Biochemist: The target is the leucine-responsive regulatory protein from the Terrabacteria group: MASIELDKKDRKILGILQRRGNIPNNELAELVNLSPSTCLRRVRRLEELGVIRGYVALLDAEKVGRSLCVFVRVKLDHKSRADVERFEQEVLKYPEVTECHVVMGEDDFLLKIMVADLNDFQKFLLDHLTAIPGLSTVISSAVLRQVKSTTELLV

The starting minibinder is: GKKRLIFGFEFSEAESIIINALKNGKLDVEKVKKKLEKLLEEDPDKPKTLVIKAPEEEIRKHLTEILKIFIELGEEYEEKYGRLPPLNLEIIIE

The predicted pose of the binder on its target:
């Protein structure tokens, strides 16, 4: 499907919603100079079109006890479609893995892992990740400082 | 083949330095610590990977302690030199 055309009001709505997803519709409508009914219709259309995928709470990882973020690169011994799919299915089981990407380059996967501390990380690594058949190399980079992390997309 | 666990920064040109980290079949954490310290002090600008081999049981027992040491040494290096350490730790599971 080609890109969806967004007008100026749609873009302003999306900008606000990306920062205040729980904003009351009447307040959103006022900010974008639309009637409440028109604003609601536009928001519902953006949801129906899939431009808005959903709404979630964003948590502070430290305050919920997930203070350690580790980026992990994984290399498989063999890169057949079956090997890749097996790894993907195993990773889906683990809530510690908040992101998993198939990447270009020497390594096959890039994972973002959120755990409480190094002890929990080493347990996840040894109990789960390295137990996946076909895994050869795991490169772990613990995050020292989070300089920027945002879900906001330029519209 | 054997699984490789690599921690730290990626340096495509890093020299691999292999040591025997076992004493009577057990992982000698103090030896690993001293070697990491030495590598950061003697040639602090040259990228290096310290490579050790250990049985899985010894890695489970000591990995958290080794990673704490590795991270702490990296923080000390950054404070002293104003940049991230050019050092990786590679553990090969026997």
């Amino acid at each position: 499907m080609a890109s969806i055309e967004l007008d100026k009001k749609d873009r302003k709505i999306l900008g606000i919603l990306q920062r205040r997803g729980n904003i009351p519709n009447n307040e959103l409508a006022e900010l974008v100079n639309l009637s409440p009914s028109t604003c609601l219709r536009r928001v519902r259309r953006l949801e129906e079109l899939g431009v808005i995928r959903g709404y979630v709470a964003l948590l502070d990882a430290e305050k919920v006890g997930r203070s350690l973020c580790v980026f992990v690169r994984v290399k498989l011994d063999h890169k057949s479609r079956a090997d890749v799919e097996r790894f993907e299915q195993e990773v889906l089981k683990y809530p510690e893995v908040t992101e998993c990407h198939v990447v270009m380059g020497e390594d096959d996967f890039l994972l973002k892992i959120m755990v409480a501390d190094l002890n929990d990380f080493q347990k996840f690594l040894l109990d789960h990740l390295t137990a996946i058949p076909g895994l050869s190399t795991v490169i772990s980079s613990a995050v020292l400082r989070q300089v920027k992390s945002t879900t906001e997309l330029l519209v | 083949g054997k699984k490789r666990l690599i921690f730290g920064f990626e340096f495509s040109e890093a020299e691999s330095i292999i040591i025997n980290a076992l004493k009577n079949g057990k992982l000698d954490v103090e030896k690993v610590k001293k070697k990491l310290e030495k590598l950061l002090e003697e040639d602090p600008d040259k990228p290096k990977t310290l490579v050790i081999k250990a049985p899985e049981e010894e890695i489970r027992k000591h990995l958290t302690e080794i990673l704490k040491i590795f991270i702490e040494l990296g923080e000390e290096y950054e404070e002293k030199y104003g940049r991230l350490p050019p050092l990786n730790l590679e553990i090969i599971i026997e």

All structures and binding effects here are computed, not measured.

Do the binder substitutions Lys3→His and Leu67→Val improve recognition? Lys3, in strand 1, hydrogen-bonds to the backbone of target Thr130 and Leu135; Leu67, in helix 2, rests on target Leu118.

Structural biologist: No, predicted recognition worsens greatly. No reliable bound arrangement emerges, so the contacts cannot tell us why.

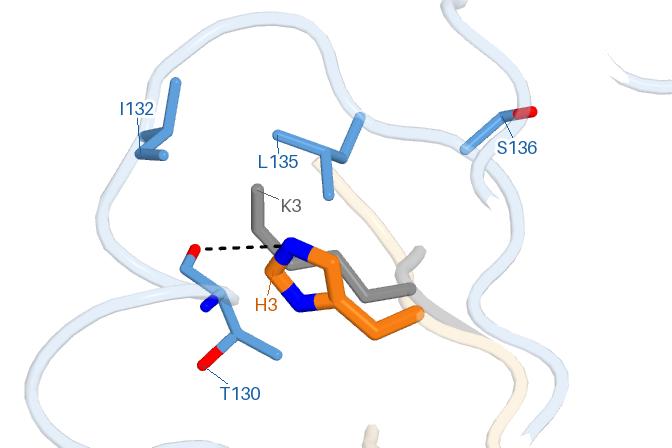
Lys3→His near target Thr130 and Leu135, with the old side chain gray, the new one orange and target residues blue. Throughout, dashed lines are the polar contacts of just the one model drawn; the description keeps to bonds found in a majority of the models.

Biochemist: What is expected of Glu10→Lys with Ile93→Thr? Loop residue Glu10 forms a salt bridge with target Arg73 but lies near the like-charged target Asp107. Ile93, in strand 4, grazes target Leu126.

Structural biologist: Binding is likely impaired. Neither new residue holds a steady contact, and binder Leu5 leaves target Leu125. Lysine may be repelled by the target's Arg73.

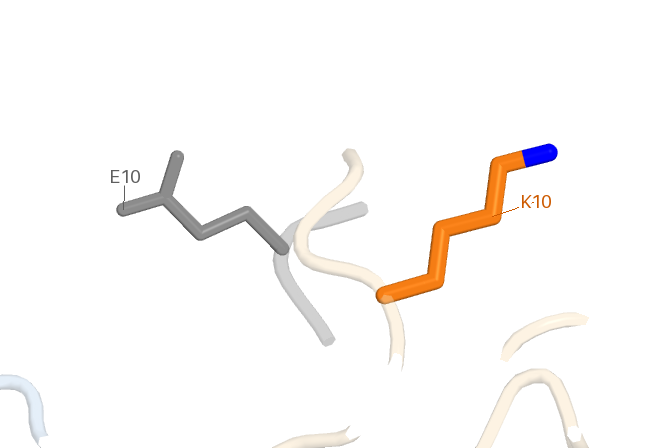
Glu10→Lys, with the old binder laid onto the new pose and no target residue close enough to draw.

Biochemist: Does Lys3→Asp with Glu78→Asp enhance binding? Lys3 bonds to the target backbone, and Glu78, in helix 2, pairs with target Arg145.

Structural biologist: No, it reduces predicted binding. Asp3 only brushes target Ser136, Asp78 scarcely reaches target Arg145, and binder Arg4 loses its backbone bond to Ser136. Aspartate is probably too short at both sites, and it cannot donate hydrogen bonds as lysine does.

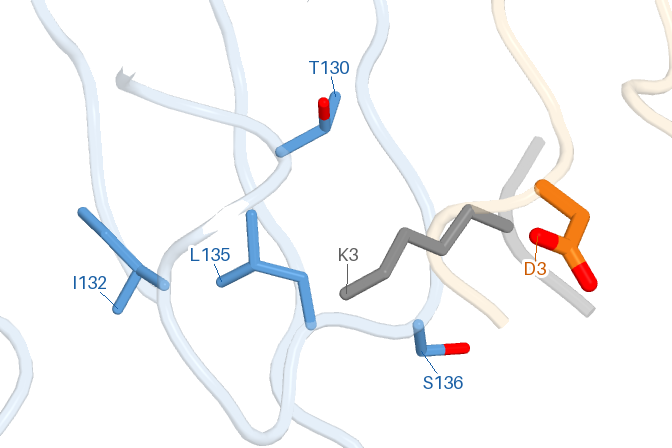
Lys3→Asp near target Thr130, Leu135 and Ser136.

Biochemist: Is recognition improved by Glu10→Gln, at the salt bridge to target Arg73, plus Ile71→Gln, where helix 2 meets target Leu118?

Structural biologist: No, predicted recognition is about the same. Gln10 skims target Arg73 and Ile139, and Gln71 skims Leu118. Losing the salt bridge may be offset by relieving repulsion from target Asp107.

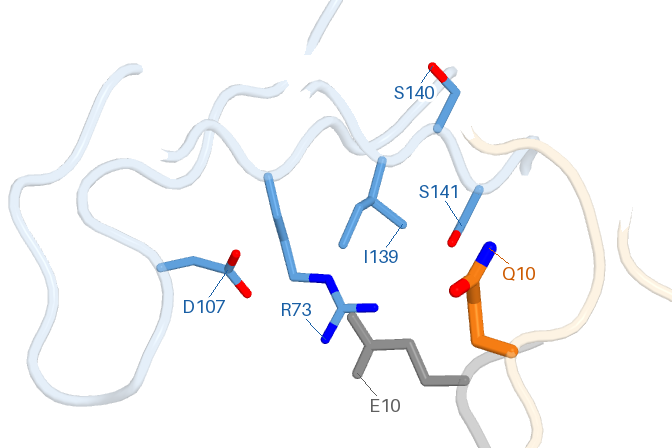
Glu10→Gln near target Arg73, Asp107 and Ile139.

Biochemist: How should Ile6→Val with Arg60→His fare? In strand 1, Ile6 pairs its backbone with target Val138 and Ser140 and leans on Ile139. In helix 2, Arg60 lies against target Leu126, bonds to its backbone and forms a salt bridge with target Asp127.

Structural biologist: Likely worse than the current lead, still the starting design. Val6 keeps the same contacts, but His60 retains only the packing. That suggests arginine's reach and charge matter.

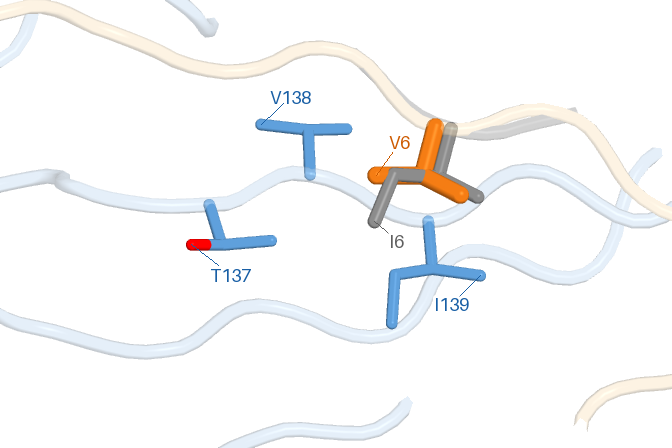
Ile6→Val beside target Thr137, Val138 and Ile139.

Biochemist: Does the helix 2 mutant Glu56→Asp, Glu78→Asp enhance binding? Glu56 grazes target Leu126, and Glu78 pairs with target Arg145.

Structural biologist: No, modelled binding falls. Neither aspartate keeps a steady contact, and binder Arg4 loses its hydrogen bond to target Thr137. The charges are unchanged, so shorter reach is the likely problem.

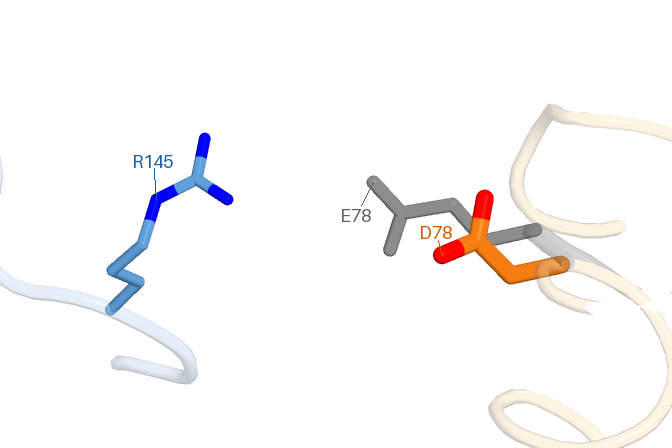
Glu78→Asp near target Arg145.

Biochemist: Do Lys2→Arg and Leu5→Tyr improve recognition? Loop residue Lys2 brushes target Ser136, while Leu5, in strand 1, sits against target Leu125 and Val138.

Structural biologist: No, computed recognition worsens. Arg2 behaves like the lysine. Tyr5 keeps target Leu125 but trades Val138 for packing and a hydrogen bond with Thr130, and binder Arg60 loses its bond to the target backbone. The larger, more polar ring may fit this hydrophobic patch poorly.

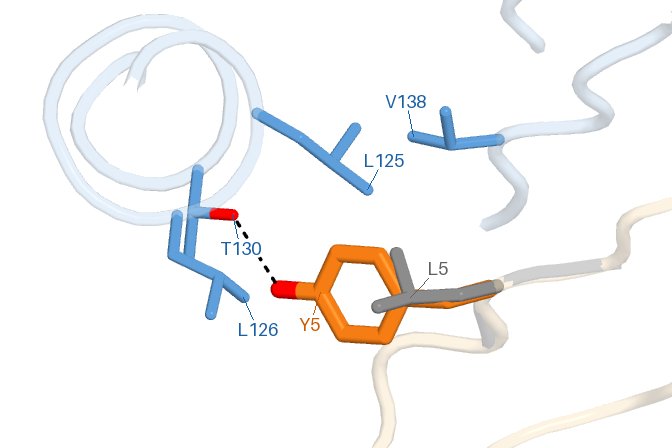
Leu5→Tyr among target Leu125, Leu126, Thr130 and Val138.

Biochemist: What is expected from Lys3→His with Arg60→Gln? Both original residues bond to the target backbone, and Arg60 also pairs with target Asp127.

Structural biologist: Binding is likely severely impaired, and the complex cannot be modelled with confidence. Both mutants carrying His3 behave this way, which casts suspicion on it without isolating it.

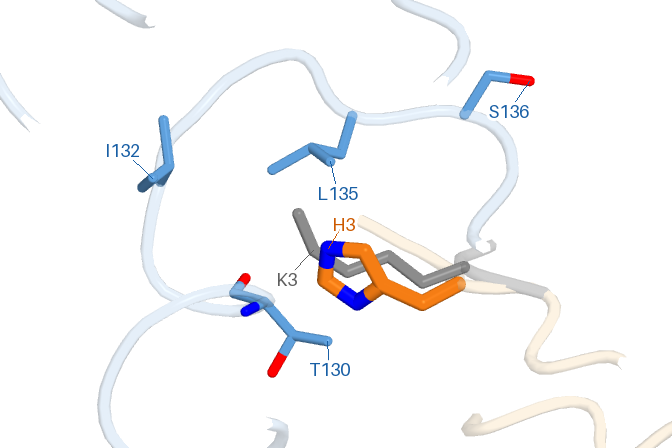
Lys3→His near target Thr130, Ile132 and Leu135.

Biochemist: Is binding enhanced by Lys3→Tyr, at the backbone of target Thr130 and Leu135, plus Leu67→Phe, against target Leu118?

Structural biologist: No, predicted binding is reduced. Tyr3 touches and hydrogen-bonds to target Thr130 but loses the backbone bonds. Phe67 adds target Phe121, while binder Phe7 leaves target Leu125. The new packing apparently does not repay those losses.

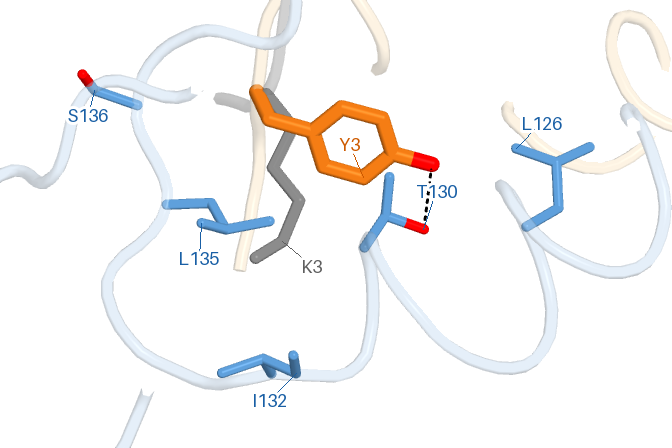
Lys3→Tyr near target Leu126, Thr130 and Leu135.

Biochemist: Do Lys3→Arg and Leu63→Asn improve recognition? Lys3 makes those same backbone bonds, and Leu63, in helix 2, rests on target Gln122.

Structural biologist: No, recognition is predicted to worsen. Arg3 keeps the bond to target Thr130 but not Leu135, and Asn63 hardly meets Gln122. Positive charge alone may not suffice at position 3, or the lost leucine packing may be responsible.

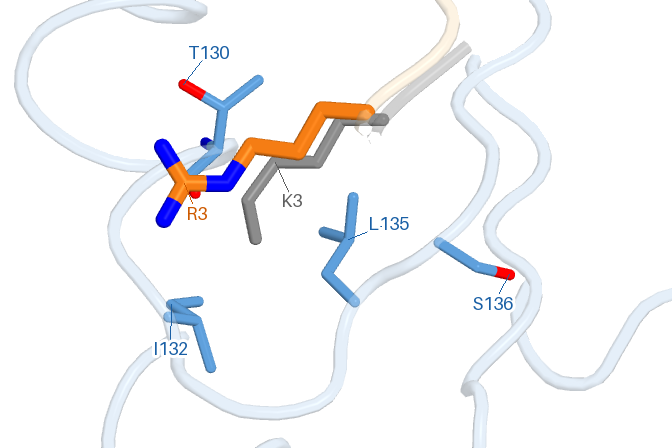
Lys3→Arg near target Thr130 and Leu135.

Biochemist: How should Gly8→Asn with Glu75→Ile compare with the current lead? Gly8, in strand 1, bonds through its backbone to target Ser140 and Ser141. Glu75, in helix 2, has no stable target contact.

Structural biologist: Binding is likely improved, and both substitutions carry forward. Asn8 keeps the backbone pairing with target Ser140 and hydrogen-bonds to Ser141, while Ile75 makes no lasting contact. Binder Lys3 gains a bond to the backbone of target Ile132, and binder Phe9 meets target Leu144. An amide plausibly suits the polar serine, though either substitution could contribute.

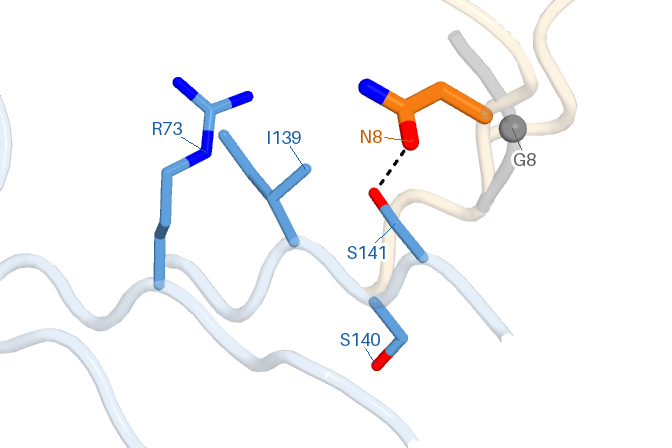
Gly8→Asn beside target Arg73, Ser140 and Ser141.

Biochemist: Does Gly1→Pro with Lys3→Phe enhance binding? Terminal Gly1 grazes target Asp77, and Lys3 now bonds to the backbone of target Thr130, Ile132 and Leu135.

Structural biologist: No, it lowers computed binding. Pro1 has no steady contact. Phe3 lies against target Thr130, Leu135, Ser136 and Val138, but its ring donates no hydrogen bonds. This site seems to prefer an ammonium group that can engage backbone carbonyls.

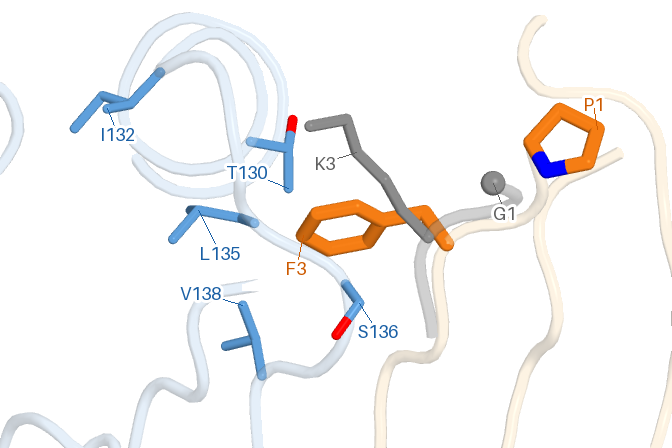
Lys3→Phe and Gly1→Pro, with target Thr130, Leu135, Ser136 and Val138.

Biochemist: Do Ile71→Tyr and Glu72→Lys, in helix 2, improve recognition? Ile71 touches target Leu118, and Glu72 has no consistent target partner.

Structural biologist: Yes, predicted recognition improves, making this the current lead. Tyr71 spans target Leu118 and Ala142, and Lys72 makes no steady contact. Binder Glu78 settles against target Leu144, although some contacts drop out, including binder Phe9 with that leucine. The ring probably covers more hydrophobic surface, but its effect is not separated from the charge reversal.

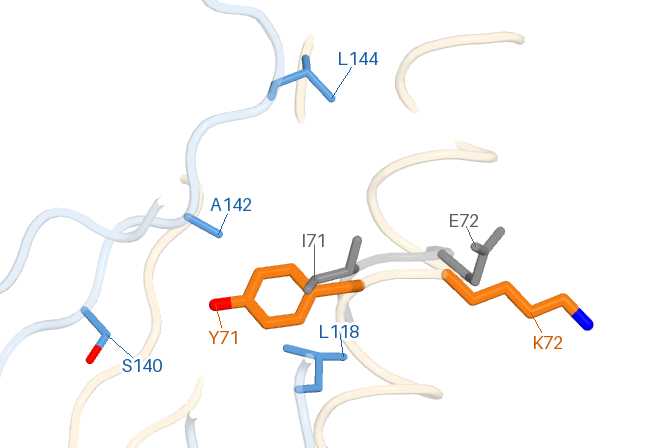
Ile71→Tyr and Glu72→Lys, with target Leu118, Ala142 and Leu144.

Biochemist: What is expected of Phe11→Gln, in a loop, with Leu40→Met, in helix 1? Neither original residue steadily touches the target.

Structural biologist: Binding is likely improved, and both are kept. Gln11 lightly touches target Arg73 and Ser141, and Met40 has no lasting contact. A polar residue may suit that polar edge, but the contacts do not really explain the gain.

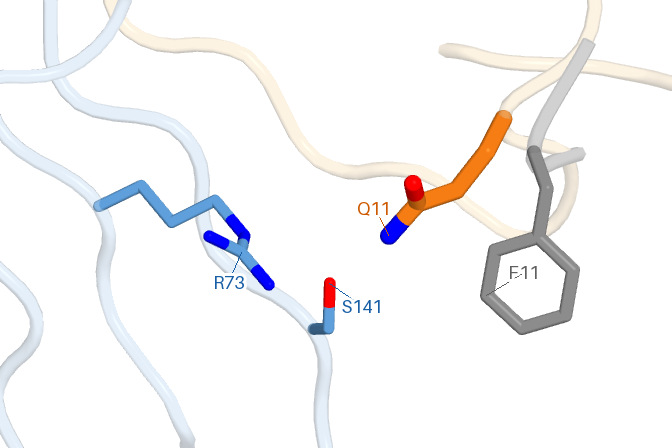
Phe11→Gln near target Arg73 and Ser141.

Biochemist: Does Ile18→Glu with Ile59→Val enhance binding? Ile18, in strand 2, has no stable target contact; Ile59, in helix 2, rests on target Leu126.

Structural biologist: No, modelled binding is reduced. Val59 still meets that leucine and Glu18 gains no partner, so the contacts leave this unexplained. A new charge or a smaller side chain might unsettle the binder's own fold.

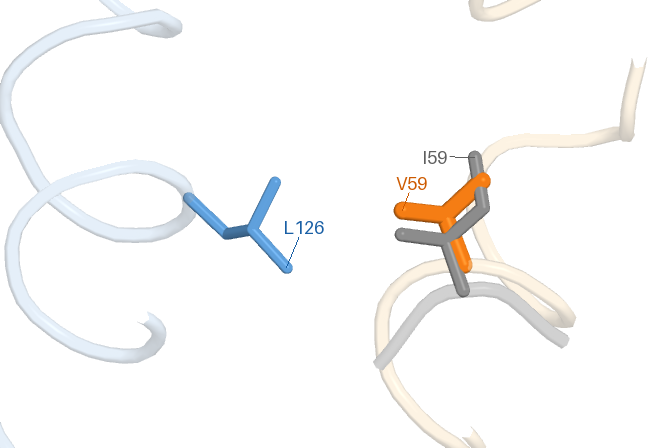
Ile59→Val beside target Leu126.

Biochemist: Do Arg4→His and Arg60→Gln improve recognition? Arg4, in strand 1, pairs its backbone with target Ser136 and Val138 and lies on Thr137. Arg60 engages target Leu126 and Asp127.

Structural biologist: No, expected recognition worsens. His4 preserves its contacts, whereas Gln60 keeps the packing but loses the backbone bond and salt bridge. This echoes His60 and again points to arginine's polar interactions.

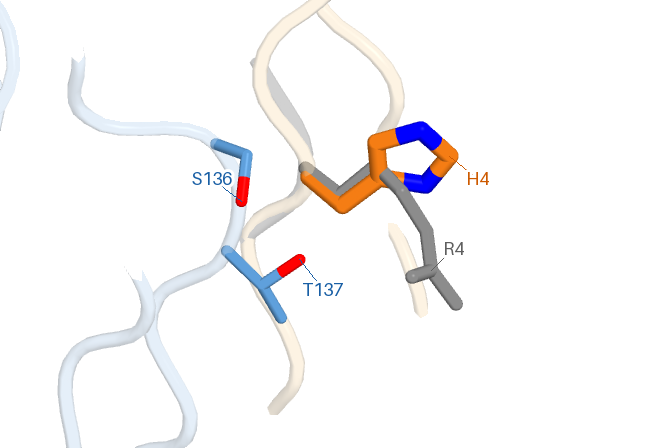
Arg4→His beside target Ser136 and Thr137.

Biochemist: How should Gln11→Tyr with Ile59→Phe fare? Gln11 brushes target Arg73 and Ser141, and Ile59 sits against target Leu126.

Structural biologist: Likely worse than the current lead. Tyr11 holds no contact, and Phe59 only skims target Gln122 and Leu126. Binder Leu63 leaves target Leu126, and binder Lys68 leaves target Leu118. The bulky ring at position 59 may disturb how helix 2 sits.

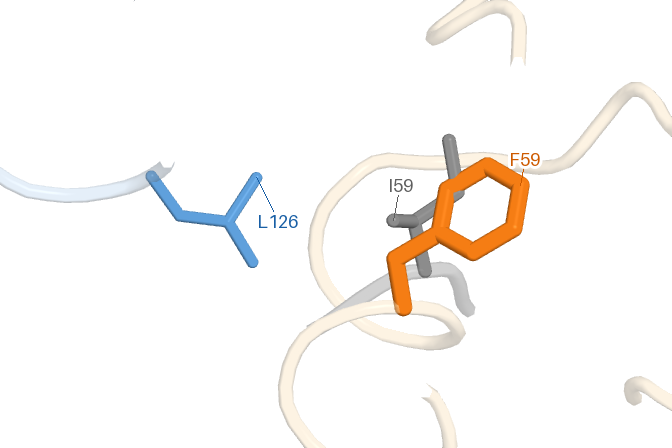
Ile59→Phe beside target Leu126.

Biochemist: Does Leu63→Phe with Leu84→Val enhance binding? Leu63 lies against target Gln122 and Leu126, and loop residue Leu84 against target Leu144.

Structural biologist: No, predicted binding drops sharply. Phe63 adds target Leu125, but Val84 scarcely reaches Leu144. Binder Ile59 leaves target Leu126, and binder Thr64 loses hydrogen bonds to target Asn119 and Gln122. Crowding along the helix and looser loop packing could both contribute, even though binder Glu78 regains its salt bridge.

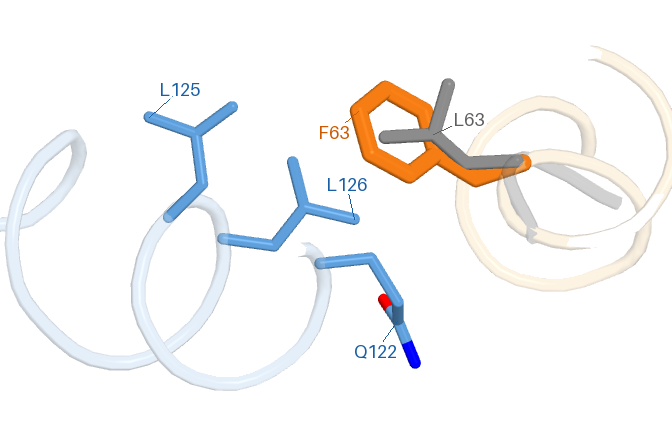
Leu63→Phe among target Gln122, Leu125 and Leu126.

Biochemist: Which design comes out best overall?

Structural biologist: The one carrying Gly8→Asn, Phe11→Gln, Leu40→Met, Ile71→Tyr, Glu72→Lys and Glu75→Ile. It is predicted to bind far better than the start, with a confidently modelled interface.

Its sequence is: GKKRLIFNFEQSEAESIIINALKNGKLDVEKVKKKLEKLMEEDPDKPKTLVIKAPEEEIRKHLTEILKIFYKLGIEYEEKYGRLPPLNLEIIIE

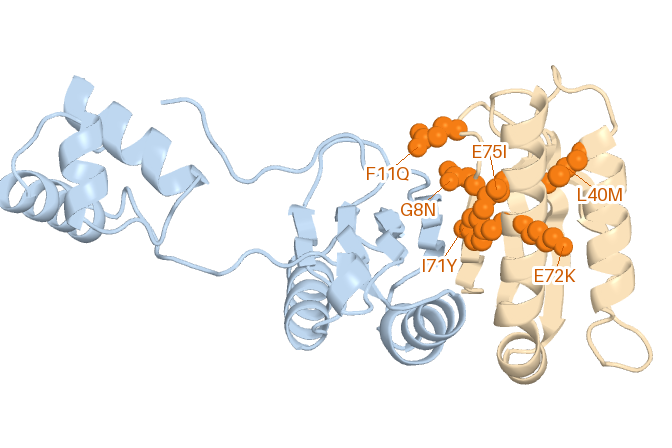
The whole final complex, with the target pale blue, the binder pale orange and side chains that differ from the start as orange spheres.

Biochemist: What does this target want from a binder?

Structural biologist: The predictions favor a strand whose residues 4, 6 and 8 pair with the backbone of target Ser136, Val138 and Ser140. Hydrophobic binder Leu5, Ile6 and Phe7 cover target Val138, Ile139 and Leu125. At one end, lysine at position 3 bonds to the backbone of target Thr130, Ile132 and Leu135; at the other, asparagine at position 8 bonds to target Ser141.

On helix 2, they favor medium aliphatic side chains at 59, 63 and 67 against target Leu126, Gln122 and Leu118, arginine at 60 for target Asp127 and the Leu126 backbone, and tyrosine at 71 across target Leu118 and Ala142. Binder Thr64 adds hydrogen bonds, and binder Leu84 covers target Leu144.

Because the substitutions come in pairs, each preference is an inference. The predictions argue against replacing binder Lys3 or Arg60, reversing the charge at 10, shortening 78 or 84, and putting aromatic rings at 5, 59, 63 or 67, even where a ring makes new contacts.